# Fitting a nanobody to a Bacillota transcriptional regulator

The target is a predicted transcriptional regulator from Bacillota, possibly a single domain of a larger protein. The site is mostly helical, with a hydrophobic patch bordered by charged and polar residues.

Target sequence: MAVTYKKLFHILIDRGITNAELMERAGFSANIITRIKHDHYISLDSIEKICKTLNCGVDDILEFTDEEK

Starting nanobody: EVQLVESGGGLVQPGGSLRLSCAASGFISKDDILYWVRQAPGKGLEWVATIDWDDGRTYYVDSVKGRFTISRDNAKKSLYLQMNSLRAEDTAVYYCARRRFYGKDDFDDDDDDEYRGQGTLVTVSS

All structures here are predictions, and effects on binding come from scoring their interfaces, with nothing measured. Residues are numbered sequentially along each chain, not by an antibody scheme.

At the start, the nanobody's CDR1 and CDR2 loops and framework Trp47 face the target helix carrying Lys6, Phe9, His10 and Ile13. CDR3 touches the same helix and extends to target Asn19, Lys37, His38 and Asp39. Each step makes replacements in the best design so far, the incumbent, and is compared with it.

## CDR3 and CDR1 along the helix

Step 1. What does R99W + G103H do to the starting design?

Result: The variant comes out behind in the prediction. Binder Arg99 lies against target Leu12 and Ile13 and hydrogen-bonds to Asn19 and the Ile17 backbone, while binder Gly103 only grazes target residues 37 to 39. Tryptophan probably cannot reproduce arginine's bonds, but the variant has no reliable pose, and the two replacements cannot be judged separately.

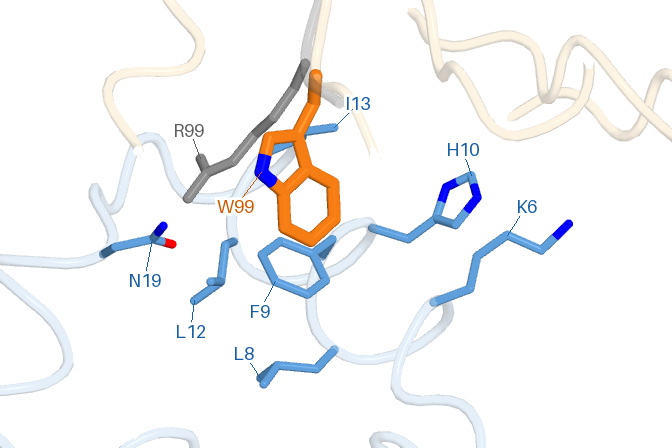
R99W overlaid on the earlier pose near target Leu12, Ile13 and Asn19, with the old side chain gray, the new one orange and target residues blue. Dashes in these pictures mark polar contacts in a single prediction; a bond that most other predictions lack is treated as absent in the text.

Step 2. How does F101E + E114H fare?

Result: Predicted affinity falls. Binder Phe101 rests on target Lys6 and Phe9, whereas binder Glu114 hardly reaches target Thr18. A carboxylate beside Phe9 is a plausible cost, though a double replacement with an uncertain structure cannot establish that.

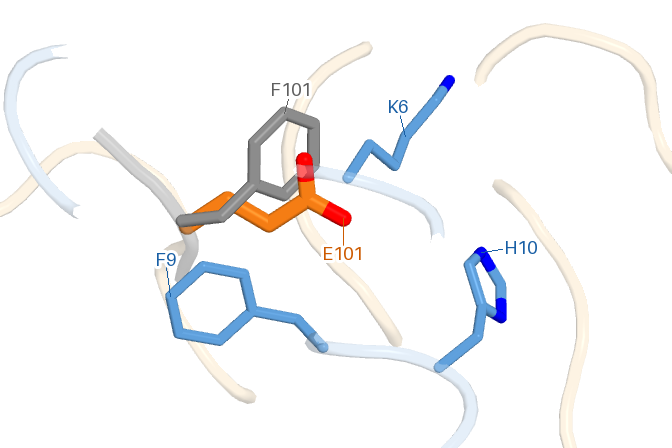
F101E overlaid on the earlier pose, with target Lys6, Phe9 and His10.

Step 3. What about F101I?

Result: This variant is predicted to bind more tightly and becomes the incumbent. Isoleucine keeps the hydrophobic contact with target Lys6 and Phe9. The pose shifts, and binder Tyr102 gains a hydrogen bond to target Asp39, so the smaller, branched side chain may help by letting the loop settle differently.

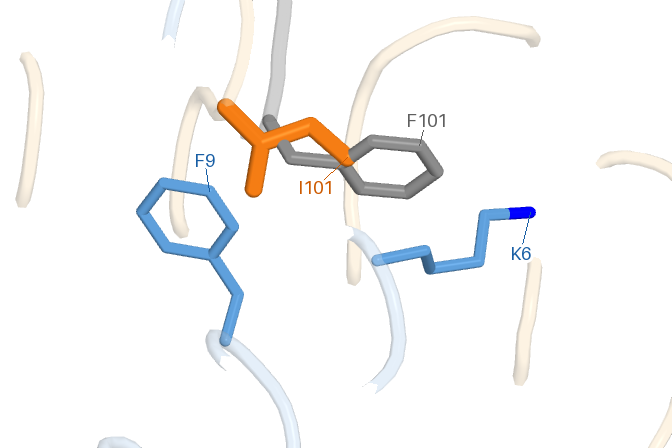
F101I beside target Lys6 and Phe9.

Step 4. In CDR1, what follows from Y35M?

Result: Computed binding goes down sharply. Binder Tyr35 sits against target Ile13, and with methionine the nanobody cannot be placed with confidence. Methionine is hydrophobic too, but a flexible chain may be a poor substitute for a broad, rigid ring.

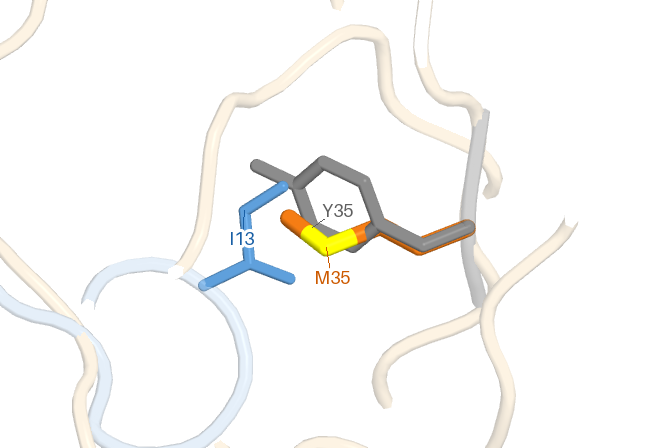
Y35M overlaid on the earlier pose beside target Ile13.

Step 5. Where does I101F + G103Y rank?

Result: It comes out far ahead in the prediction and is carried forward. The restored Phe101 meets target Lys6 and Phe9, as isoleucine does. Binder Tyr103 keeps glycine's backbone-to-backbone hydrogen bond with target Lys37 and adds packing against Lys37 and His38. Binder Ile33, Asp52 and Tyr102 gain contacts with target Phe9, Lys6 and His38, respectively, although Tyr102 loses its bond to Asp39.

The new incumbent differs from the start only by G103Y, so its lead over the start belongs to the tyrosine, which probably covers surface that glycine leaves bare.

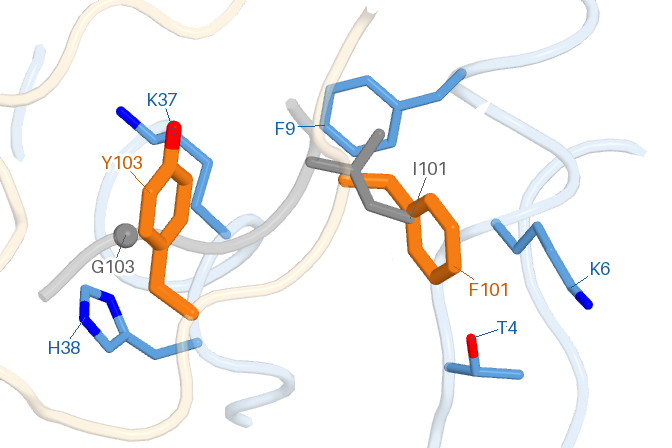
I101F + G103Y with target Lys6, Phe9, Lys37 and His38.

Step 6. What happens with I33T + F101E?

Result: The pair is far inferior by the score. Binder Ile33 touches target Phe9, His10 and Ile13, and binder Phe101 also leans on Phe9. Both replacements bring polar groups to this largely hydrophobic patch, which may explain why no dependable pose emerges.

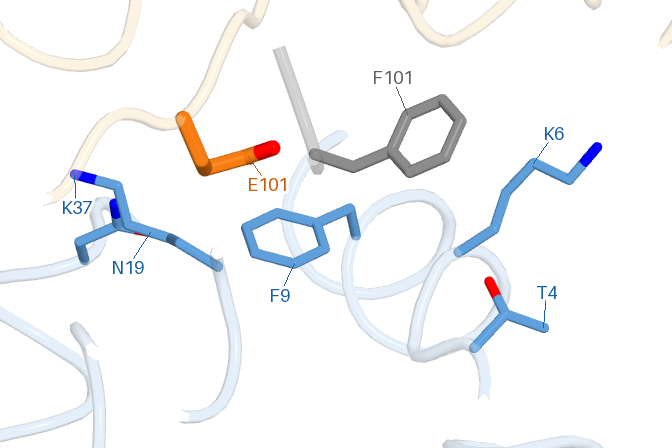
F101E overlaid on the earlier pose near target Lys6, Phe9 and Lys37.

Step 7. How does R99F compare with the incumbent?

Result: Predicted affinity falls steeply. Binder Arg99 now spans target Phe9, Leu12 and Ile13 while bonding to Asn19 and the Ile17 backbone. The variant's placement is uncertain, but a phenyl ring cannot make those hydrogen bonds, suggesting that hydrophobic bulk alone is insufficient here.

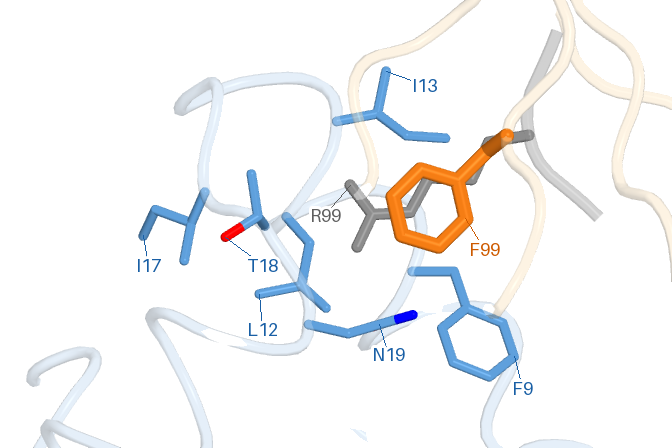
R99F among target Phe9, Leu12, Ile13, Ile17 and Asn19.

## Along the CDR3 loop

Step 8. What is the effect of D109W?

Result: The variant is predicted to bind much more weakly. Binder Asp109 only brushes target Lys37, and tryptophan makes glancing contacts with the target's Asn19, Ile33, Thr34 and Lys37. Meanwhile, binder Tyr103 and Asp113 lose their packing against target His38 and Lys37, respectively. The large ring may disturb the loop without finding a seat of its own.

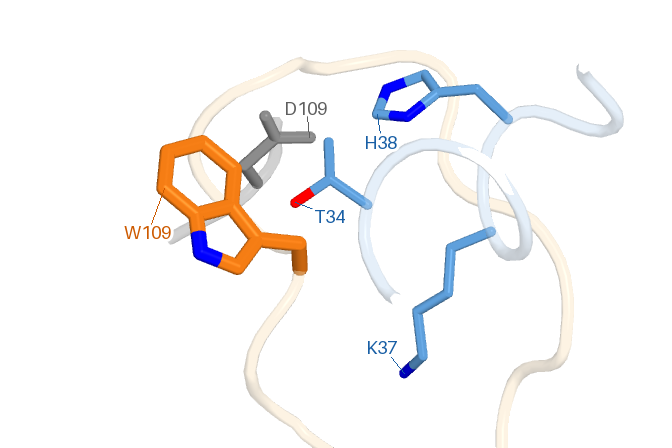
D109W near target Thr34, Lys37 and His38.

Step 9. What does F101L do?

Result: It finishes far behind in the prediction. Binder Phe101 covers target Lys6 and Phe9, while the leucine variant yields no trustworthy complex. Loss of the ring is an incomplete explanation, since isoleucine is favored in step 3. Side-chain shape or the presence of binder Tyr103 may matter, but the contacts do not settle it.

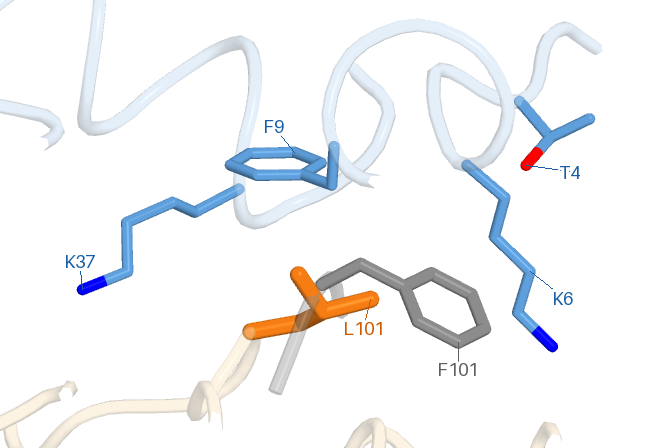
F101L with target Thr4, Lys6, Phe9 and Lys37.

Step 10. One position along, how does Y102W fare?

Result: Computed binding goes down by a wide margin. Binder Tyr102 lies against target His38, Asp39 and Lys69, a polar setting that plausibly suits a hydroxyl-bearing ring. Tryptophan is larger and lacks that hydroxyl, and either difference could matter, since its pose is unresolved.

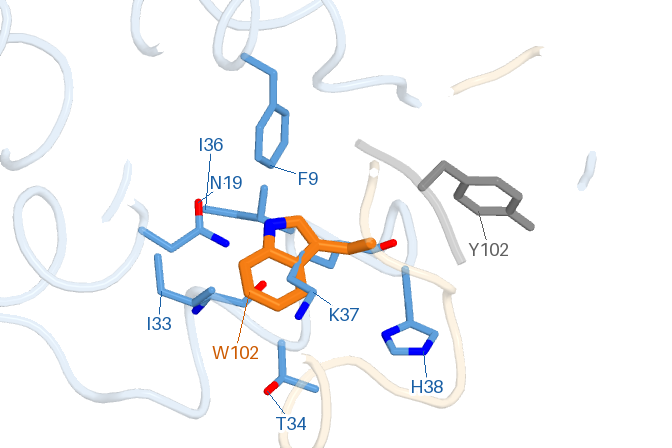
Y102W overlaid on the earlier pose near target Ile36, Lys37 and His38.

## CDR2 and CDR1

Step 11. What comes of Y59E in CDR2?

Result: The design is markedly inferior by the score. Binder Tyr59 presses against target His10, and the glutamate variant has no convincing pose. Although glutamate can pair with histidine, this spot seems to prefer the flat surface of a ring.

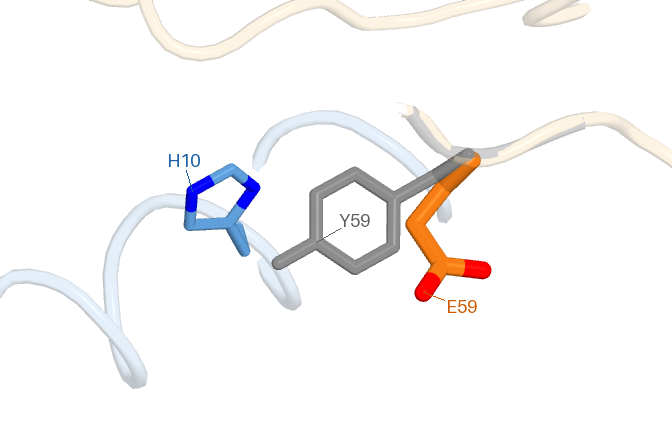
Y59E overlaid on the earlier pose beside target His10.

Step 12. And D31Y in CDR1?

Result: Predicted affinity rises, and Tyr31 joins Tyr103 in the incumbent. Neither aspartate nor tyrosine at this binder position holds a steady contact with the target. Elsewhere, binder Arg99 gains packing against target Thr18. The benefit may be indirect, and the contacts do not show how it arises.

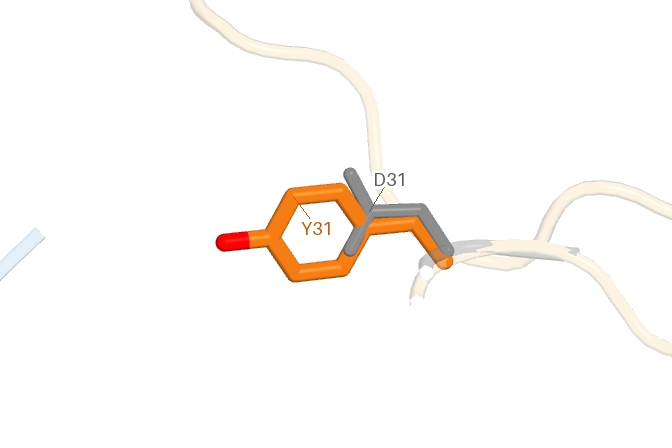
D31Y, with no target residue close enough to be drawn.

## Across the helix and its neighboring loops

Step 13. What does F101E do on its own?

Result: It is predicted to bind far more weakly. The binder ring that rests on target Lys6 and Phe9 is gone, and the complex cannot be modelled reliably. This isolates a replacement shared by steps 2 and 6. Any attraction to Lys6 apparently fails to repay the loss of a hydrophobic partner for Phe9.

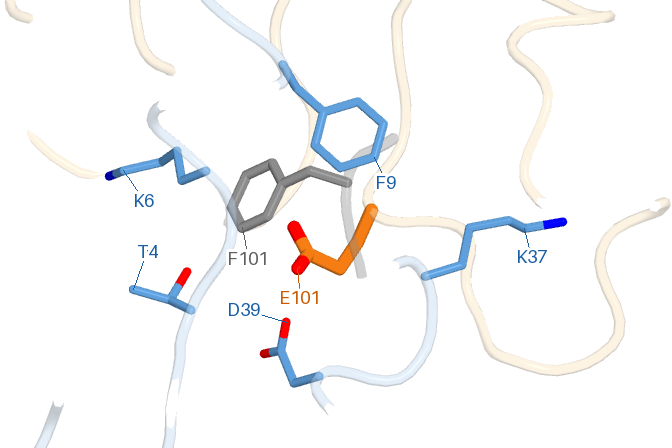
F101E overlaid on the earlier pose near target Lys6, Phe9 and Asp39.

Step 14. How does Y59Q + R99V compare?

Result: The pair comes out well behind in the prediction, by a large margin. Glutamine removes the binder's ring from target His10, and valine has neither arginine's reach nor its means of bonding to target Ile17 and Asn19. No credible pose results, and either replacement or both could be responsible.

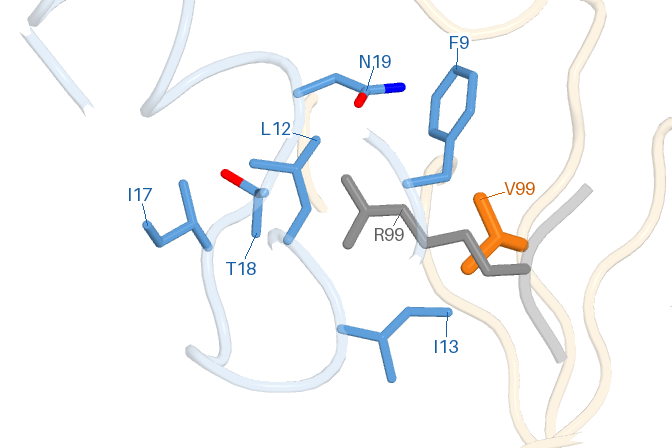
R99V among target Phe9, Leu12, Ile13, Ile17 and Asn19.

Step 15. What happens with Y103G?

Result: Computed binding goes down heavily. Binder Tyr103 lies along target Lys37 and makes backbone hydrogen bonds to Lys37 and His38. With glycine, the pose shifts and the residue merely skims target Phe9 and Asn19. Binder Asp109 gains a salt bridge to target Lys37, but binder Arg99, Tyr102 and Asp113 lose contacts with target Phe9, Asp39 and Asn19, respectively. Together with step 5, this suggests that the tyrosine helps hold CDR3 in place.

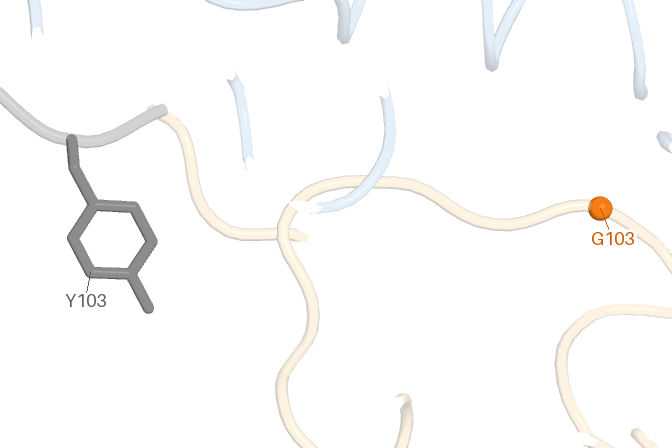
Y103G with the old binder overlaid on the new pose and no target residue near enough to draw.

Step 16. Where does K104D + E114I land?

Result: It is about level by the score, and the incumbent stays. Binder position 104 has no lasting target contact with either charge. Isoleucine gives up binder Glu114's packing against target Thr18 and its hydrogen bond to the Asn19 backbone, and binder Arg99 also loses touch with Thr18. These contacts may be worth little, unless the two replacements offset each other.

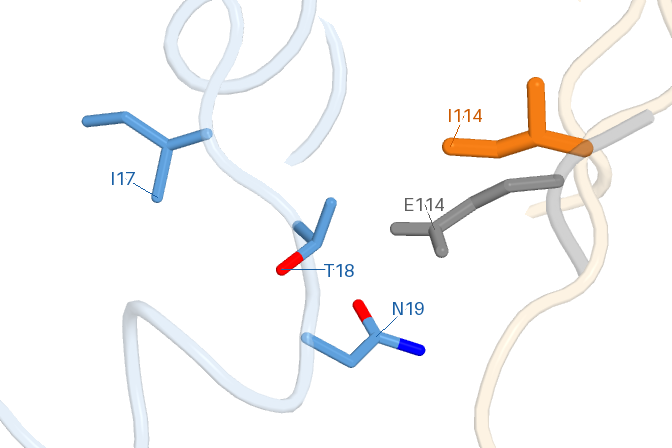
E114I near target Ile17, Thr18 and Asn19.

Step 17. What is the effect of R99Y?

Result: Predicted affinity falls a long way. Tyrosine still touches target Phe9 and Ile13 and hydrogen-bonds to Asn19, adding a bond to Lys37. However, it misses Leu12, Thr18 and the Ile17 backbone, and binder Asp113 and Glu114 lose their holds around target Thr18 and Asn19. A new salt bridge from binder Lys30 to target Glu67 and a backbone bond from binder Arg100 to target Lys37 evidently do not compensate.

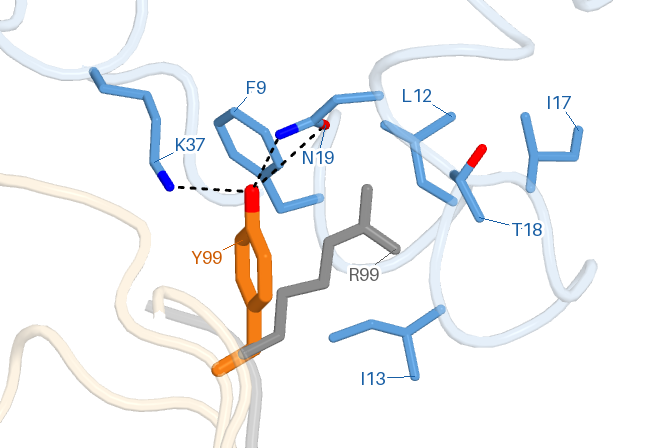
R99Y among target Phe9, Ile13, Asn19 and Lys37.

Step 18. How does Y35V fare?

Result: It is far inferior by the score. Binder Tyr35 reaches target Ile13, whereas valine makes no stable target contact and the nanobody adopts a different pose. As with methionine, hydrophobic character seems insufficient without tyrosine's size and shape.

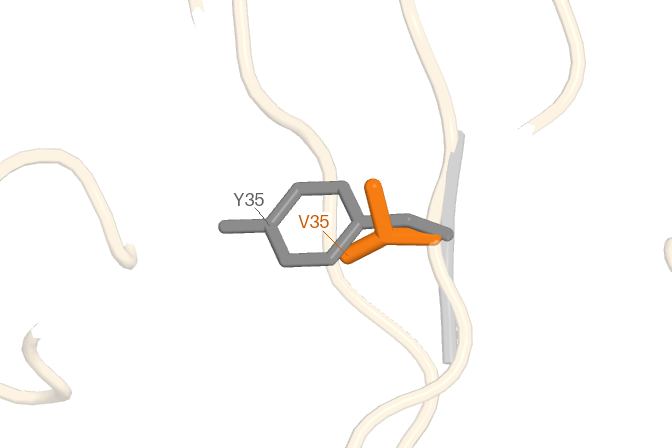
Y35V with the old binder overlaid on the new pose and no target residue within drawing range.

## The whole interface

The best design is the incumbent from step 12, which carries D31Y + G103Y relative to the start. It comes out far ahead of the start in the prediction, and its interface is modelled with confidence.

Final nanobody: EVQLVESGGGLVQPGGSLRLSCAASGFISKYDILYWVRQAPGKGLEWVATIDWDDGRTYYVDSVKGRFTISRDNAKKSLYLQMNSLRAEDTAVYYCARRRFYYKDDFDDDDDDEYRGQGTLVTVSS

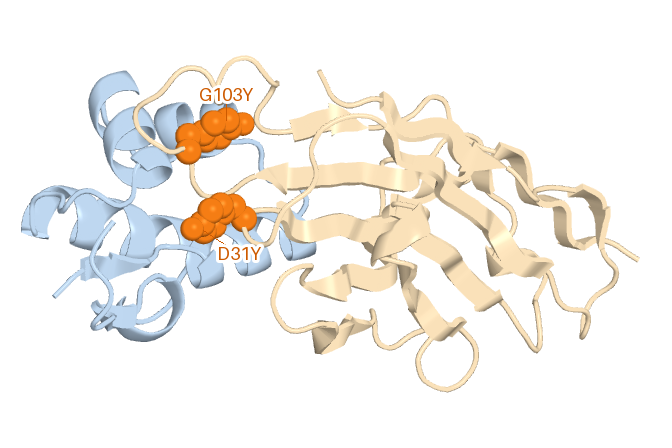
The final complex, with the target pale blue, the binder pale orange and the side chains from D31Y + G103Y as orange spheres.

Along the target helix, the predictions favor well-fitted hydrophobic and aromatic side chains: binder Tyr35 on target Ile13, Tyr59 on His10, and Phe101 on Lys6 and Phe9. Isoleucine also serves at 101, though it is tested only alongside Gly103. Binder Ile33 and Trp47 add packing, and Asp52 and Asp54 form salt bridges with target Lys6, but none of these four is varied alone.

In CDR3, the predictions favor Arg99, whose long chain crosses the hydrophobic patch and hydrogen-bonds to target Ile17 and Asn19. They also favor tyrosines at 102 and 103 against the target's Lys37 to Asp39 stretch. Tyr31 in CDR1 appears to help indirectly, while 104 and 114 look more tolerant.

For predicted affinity, the choices to avoid are aromatic replacements at 99, glutamate at 59 or 101, leucine at 101, methionine or valine at 35, tryptophan at 102 or 109, and glycine at 103. In these models, a side chain needs the right shape as well as suitable chemistry.